The starting design is a 71-residue minibinder modelled against a mostly helical face of a polyketide cyclase from Actinomycetes.

Target sequence: MARLPDEVVAAIGRITIAAGDLELILAWIGADQAGGNAFEVLARPGEPVRAARGSVEFATPEYRQAYLPVVEIAAKLLAKRHAVVSAMWVSEAPDESERRWELLDDKTHVRQLVDPRALDELSRQLLEARNRLVAIVTAQLNNDPVPAP

Starting binder: MSELKLGDKTFANLEELKAWAQFRLDNDDFAAAIFGALVRRYGEDEAKDILGDRFEEAKRIFEEAEREAAQ

This is the structural model for those sequences.
């Protein structure tokens, strides 16, 4: 079997790490109202986002208004991560000089051409969403104004 | 008895605050945020009482985060 280029493998690794970090911060936010342990929240697909949505409703309005759009951005980014990590990777080339790697969606079987720059953009967006949530948590715990976007 | 507060959160007693913080200290960003907020609100001596045997770990994580921010 053909091996994925090292650049693509590294980009998937960065997406995986960034998405895990984002899910973990969402899980800790969500655990306020779900009760108990963030690892129980992490055990279910989609549960970190659902739990975070629930918990942020109990924050004072300034913090709730800051959280909500970031949680929704996080949901969209995590759906993109799922599509990348759940697909089969296939290599097809009309000629040998330009081999290309495609994602084959495991449910629809639709092929999608992979751009390593788009993969790296996804990991950056995941990290940015995570960092924004951390900033809001920090402001909330100090009764400080939420930092500007 | 006085309620314990951290930001917009209120805890009925020390055990509630410790339970809330317990696994959150395992996340470095939460550990730094909780340490900083407790010291700012209560001072270092009271934060040590609240965090117990995890105080030094949280302090180290907070101080590392501060050094990185300062360059």
């Amino acid at each position: 079997m053909a091996r994925l280029p090292d650049e693509v493998v590294a980009a998937i690794g960065r997406i995986t790490i960034a998405a895990g970090d984002l899910e973990l911060i969402l899980a800790w936010i969500g655990a306020d109202q779900a009760g108990g342990n963030a690892f129980e929240v992490l055990a279910r697909p989609g549960e970190p986002v659902r739990a975070a949505r629930g918990s942020v409703e109990f924050a004072t309005p300034e913090y709730r208004q800051a959280y909500l759009p970031v949680v929704e951005i996080a949901a969209k980014l995590l759906a993109k991560r799922h599509a990348v990590v759940s697909a089969m990777w296939v290599s097809e080339a009309p000629d040998e000089s330009e081999r290309r790697w495609e994602l084959l969606d495991d449910k629809t079987h639709v092929r999608q051409l992979v751009d390593p720059r788009a993969l790296d953009e996804l990991s950056r967006q995941l990290l940015e969403a995570r960092n924004r949530l951390v900033a809001i948590v920090t402001a909330q715990l100090n009764n400080d104004p939420v930092p500007a976007p | 008895m006085s309620e314990l507060k951290l930001g917009d959160k209120t805890f009925a007693n020390l055990e509630e605050l410790k339970a809330w913080a317990q696994f959150r200290l395992d996340n470095d960003d939460f550990a730094a945020a909780i340490f900083g907020a407790l010291v700012r609100r209560y001072g270092e001596d009271e934060a040590k009482d609240i965090l117990g045997d995890r105080f030094e770990e949280a302090k180290r994580i907070f101080e590392e985060a501060e050094r990185e921010a300062a360059q």

All structures and effects described here come from computation, and none has been measured in an experiment.

The binder's two strands and the loop between them (L6 to K9) lie around target L141, reaching target T60 and D32. Its first helix presents W20, F23 and R24 to the area around target W28 and D32. Its second helix sets F30 on a hydrophobic patch, while D29 and R40 pair with target R130 and D144, respectively. Each mutant is made from, and compared with, the template, meaning the best design so far.

## Mutant 1: K9->A

The predicted effect of K9->A, in the second strand, is strongly negative. In the template, the lysine forms a salt bridge with target D32 and rests against target L141. The mutant cannot be placed reliably on the target, plausibly because alanine has neither the charge nor the reach for these contacts.

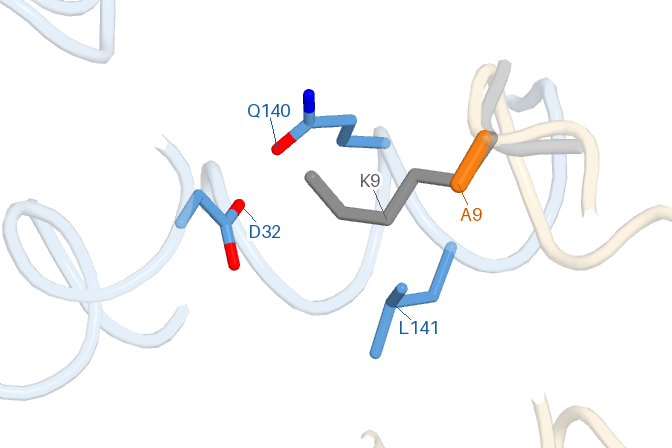
K9->A laid onto the template's pose, with the old side chain in gray, the new one in orange and target D32, Q140 and L141 in blue. Only one of the repeated predictions is pictured each time, with dashes for its possible hydrogen bonds; the description keeps to bonds found in a majority of the models.

## Mutant 2: W20->K

Swapping W20->K in the first helix has a large negative predicted effect. The tryptophan hydrogen-bonds to target D32 and lies against target L141. Lysine could in principle pair with the aspartate, yet no dependable binding arrangement emerges, which suggests that the broad, rigid ring matters along with the donor group.

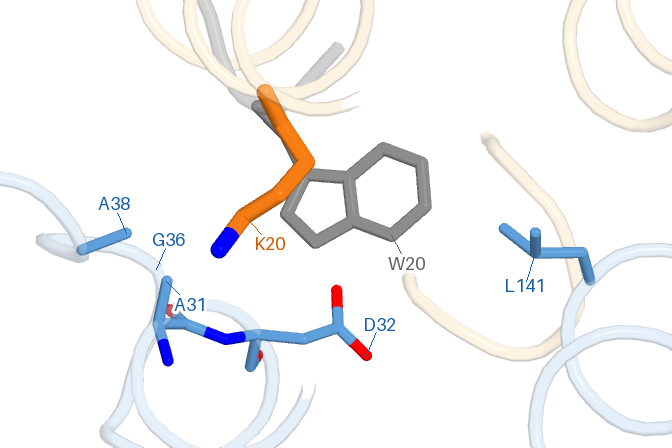
W20->K beside target A31, D32, A38 and L141.

## Mutant 3: G7->N

For G7->N, in the loop between the strands, the prediction is sharply negative. The glycine's backbone hydrogen-bonds to the backbone of target L141 and to target N143. With asparagine, the binder's position becomes uncertain. Glycine allows close approaches and unusual backbone angles, either of which this loop may need.

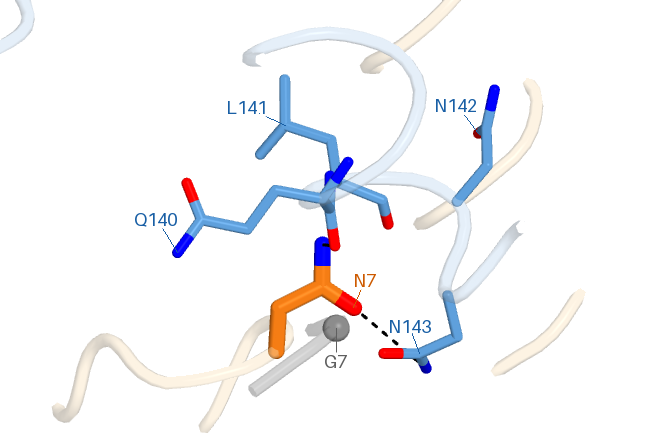
G7->N with target Q140, L141, N142 and N143.

## Mutant 4: L6->W

L6->W, in the first strand, comes out strongly negative in the prediction. The leucine makes a hydrophobic contact with target L141, whereas the mutant has no trustworthy fit. Tryptophan is also hydrophobic, so its bulk is the likelier problem.

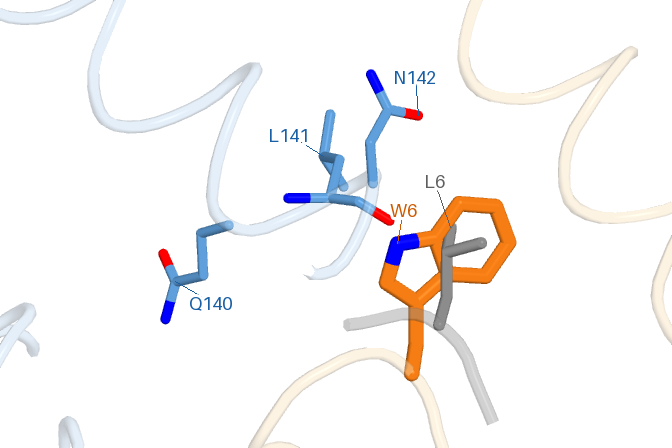
L6->W next to target Q140, L141 and N142.

## Mutant 5: K9->R

The swap K9->R has a heavily negative predicted effect. Arginine keeps the charge that lysine offers target D32, but the complex is no longer modelled with confidence. Taken with the alanine result, this suggests that the position needs lysine's particular length and slim tip to bridge to that aspartate while lying along target L141.

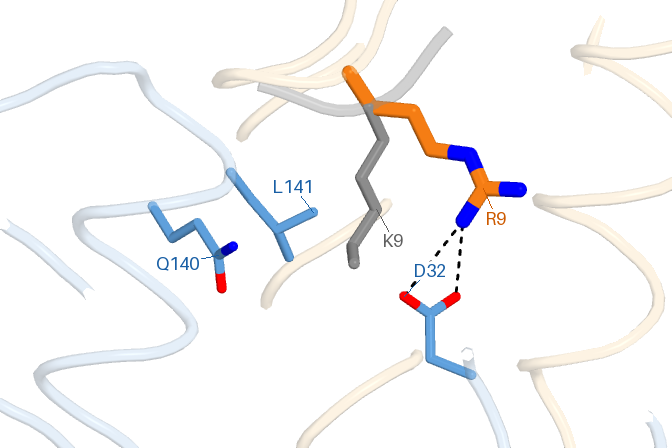
K9->R with target D32, Q140 and L141.

## Mutant 6: R40->M

In the second helix, R40->M is predicted to be strongly negative. The arginine leans on target N142 and forms a salt bridge with target D144. Methionine is long but neutral, and the missing charge pair may be why the mutant finds no settled placement.

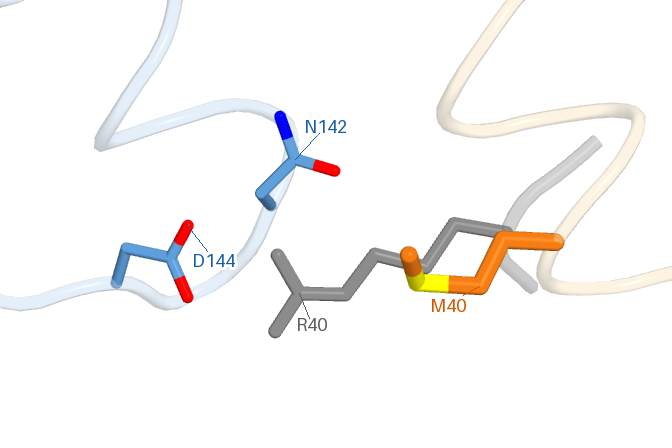
R40->M laid onto the template's pose, near target N142 and D144.

## Mutant 7: D29->F

The predicted effect of D29->F, in the second helix, is negative. The aspartate pairs with target R130 and touches target V134. Phenylalanine keeps the valine contact and adds target I25, but gives up the salt bridge. Farther away, binder L6 and K9 lose contact with target L141. The added hydrophobic contact apparently does not repay these losses.

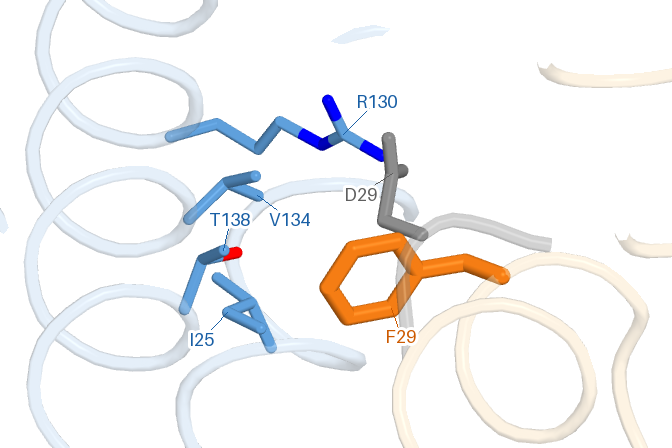
D29->F among target I25, R130, V134 and T138.

## Mutant 8: D29->E

With D29->E, the predicted effect is large and negative. Glutamate retains the charge that faces target R130, yet the model yields no reliable complex. An extra methylene may misplace the carboxylate, though the contacts do not explain why this costs more than phenylalanine does.

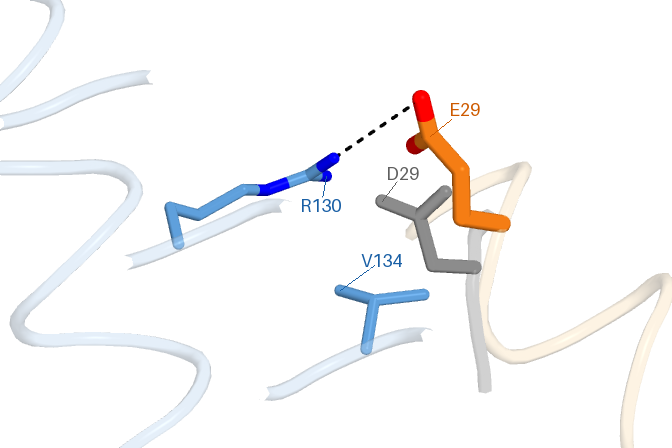
D29->E alongside target R130 and V134.

## Mutant 9: R40->Q

R40->Q gives a strongly negative prediction, and the starting design remains the template. Glutamine can hydrogen-bond but cannot replace the salt bridge to target D144, and the mutant's docking is uncertain. Since polar and nonpolar neutral replacements both fare badly, arginine's charge and reach probably matter.

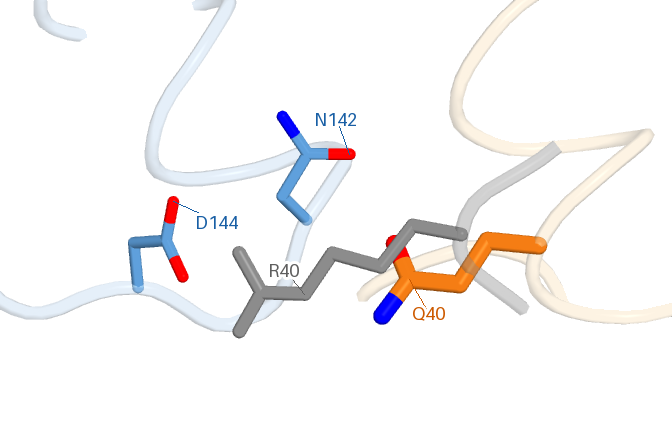
R40->Q with target N142 and D144.

## Mutant 10: F30->L

The predicted effect of F30->L, in the second helix, is positive, and this mutant becomes the template. Phenylalanine contacts target I25, W28, I29 and V137, while leucine keeps only target I25 and W28. The contacts alone do not explain the gain. One possibility is that a smaller hydrophobic side chain lets the helix seat more comfortably.

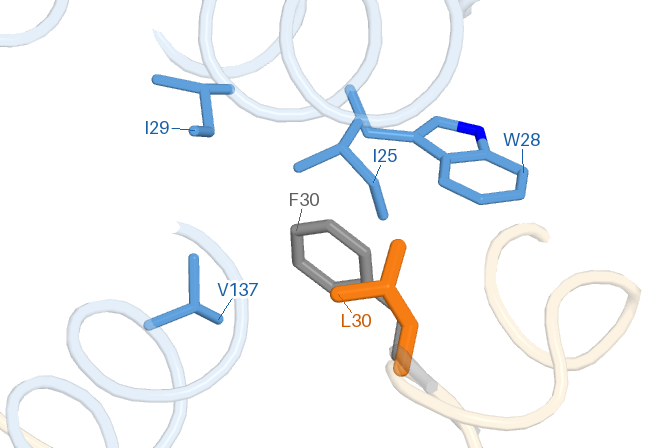
F30->L against target I25, W28, I29 and V137.

## Mutant 11: F23->D

F23->D, in the first helix, has a positive predicted effect and is carried forward with L30. In the template, the phenylalanine touches only target N37. The aspartate instead lies against target W28, while binder N27 loses its contact with that tryptophan. A small polar residue may suit this spot better than a ring with little to pack against, but the contacts leave the cause unclear.

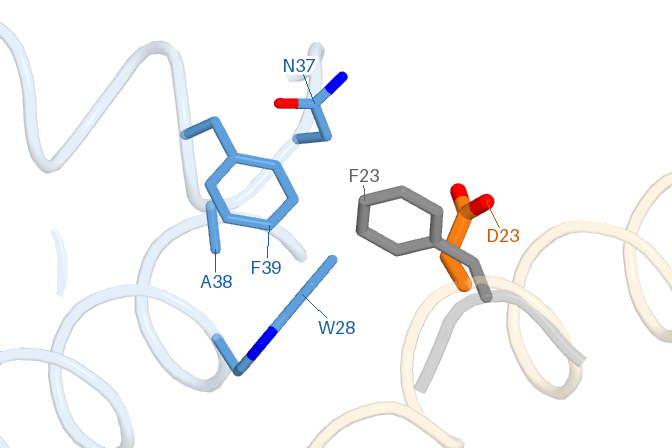
F23->D near target W28, N37, A38 and F39.

## Mutant 12: D8->R

The prediction for D8->R, in the loop between the strands, is strongly negative. The aspartate nestles against target T60 and Q140, hydrogen-bonding to the threonine's backbone and to the glutamine. The mutant has no well-defined binding mode. Arginine is much longer and donates hydrogen bonds where aspartate accepts them, so both size and chemistry may be at fault.

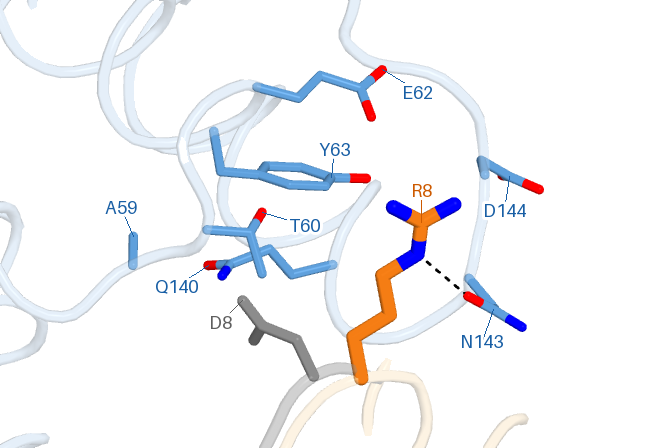
D8->R with target residues including T60, E62, Y63, Q140 and D144.

## Mutant 13: D26->L

Swapping D26->L, in the loop between the first and second helices, is positive in the prediction, and L26 joins D23 and L30 in the template. The aspartate has no consistent partner on the target, whereas leucine meets target L24, W28 and F39. Covering this hydrophobic patch is a likely source of the gain.

The surroundings shift too. Binder W20 gains contact with target W28, binder R24 adds a backbone hydrogen bond to that same residue, and binder N27 reaches target L24. In exchange, binder W20, D23 and A33 let go of target L141, W28 and T138, respectively.

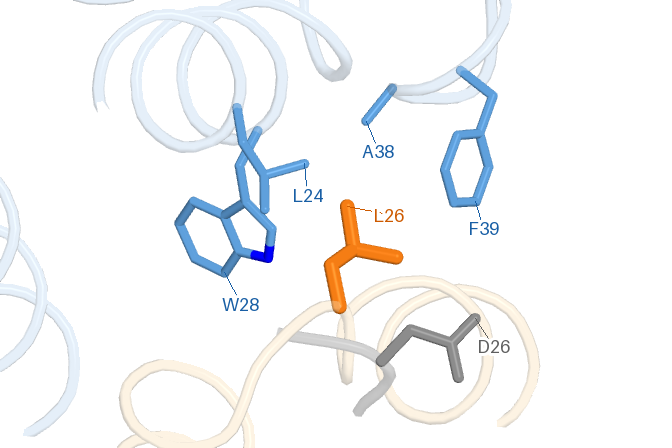
D26->L with target L24, W28, A38 and F39.

## Mutant 14: D8->T

The predicted effect of D8->T is about neutral, so the template keeps D8. Threonine loses the hydrogen bonds to target T60, but still hydrogen-bonds to target Q140, adds a backbone-to-backbone bond with it and touches target Y63. Binder G7 loses its bond to target N143. These changes seem to cancel, suggesting that the site tolerates another small polar residue even though it rejects arginine.

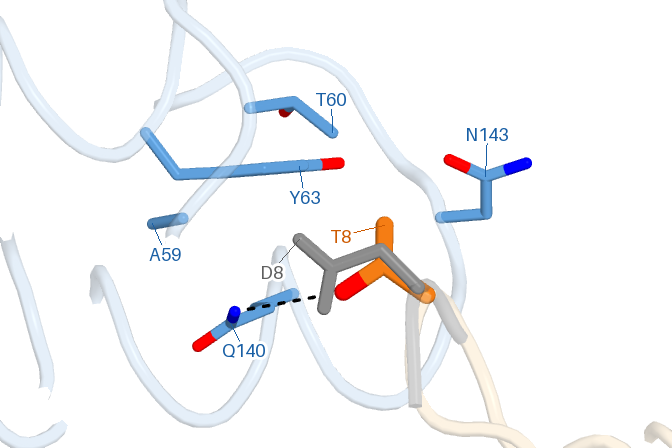
D8->T among target A59, T60, Y63, Q140 and N143.

## Mutant 15: R24->Y

R24->Y, in the first helix, carries a large negative predicted effect. The arginine forms a salt bridge with target D32 and engages target W28 through both packing and hydrogen bonds. No convincing complex is modelled with tyrosine, whose neutral ring presumably cannot reproduce this network.

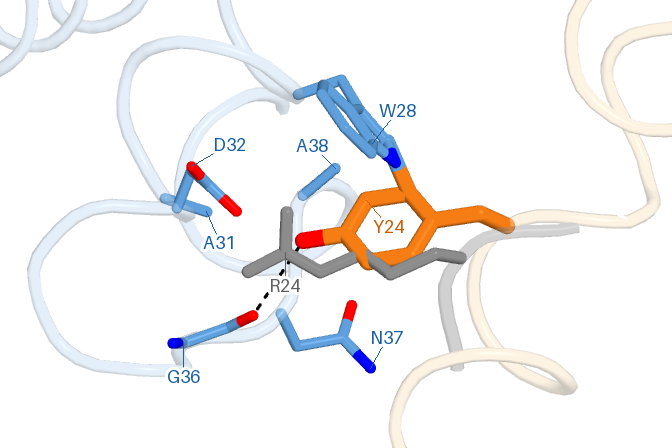
R24->Y beside target W28, A31, D32 and N37.

## Mutant 16: W20->H

For W20->H, the predicted effect is strongly negative. In the current template, the tryptophan rests on target W28 and hydrogen-bonds to target D32. Histidine can also donate a hydrogen bond, but the mutant's placement is unresolved. As with lysine, the likely shortfall is the large ring, which supplies packing surface while positioning the donor.

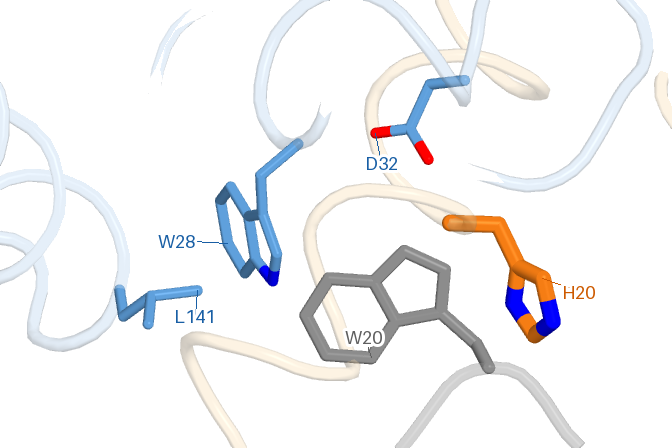
W20->H laid onto the template's pose, with target W28, D32 and L141.

## The final design and what the predictions favor

The best design in the series is mutant 13, which combines F30->L, F23->D and D26->L. Its predicted effect relative to the start is strongly positive, and its interface is modelled with confidence.

Final binder: MSELKLGDKTFANLEELKAWAQDRLLNDDLAAAIFGALVRRYGEDEAKDILGDRFEEAKRIFEEAEREAAQ

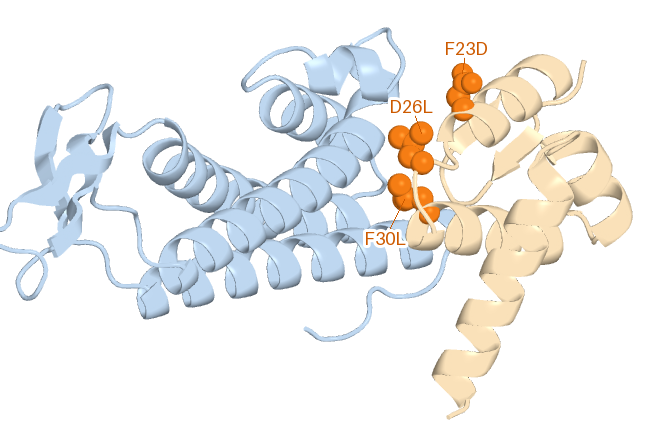
The whole final complex, with the target in pale blue, the binder in pale orange and the side chains that differ from the start as orange spheres.

The predictions favor hydrophobic cover around target W28. On the binder, this means a full tryptophan ring at position 20, leucine at 26 extending to target L24 and F39, and leucine over phenylalanine at 30. Binder I34 also lies on this patch but is untested. At binder position 23, aspartate is preferred to phenylalanine.

Around target Q140 and L141, they favor a compact stretch of binder: leucine at 6, glycine at 7 with its backbone hydrogen bonds, and a small polar residue, aspartate or threonine, at 8. The bulkier replacements tried at these positions are all best avoided.

They also favor closely matched charge pairs: binder K9 and R24 with target D32, binder D29 with target R130, and binder R40 with target D144. Every neutral replacement tried at these positions is predicted to do harm. So are arginine at 9 and glutamate at 29, which suggests that a side chain there needs the matching length and shape as well as the matching charge.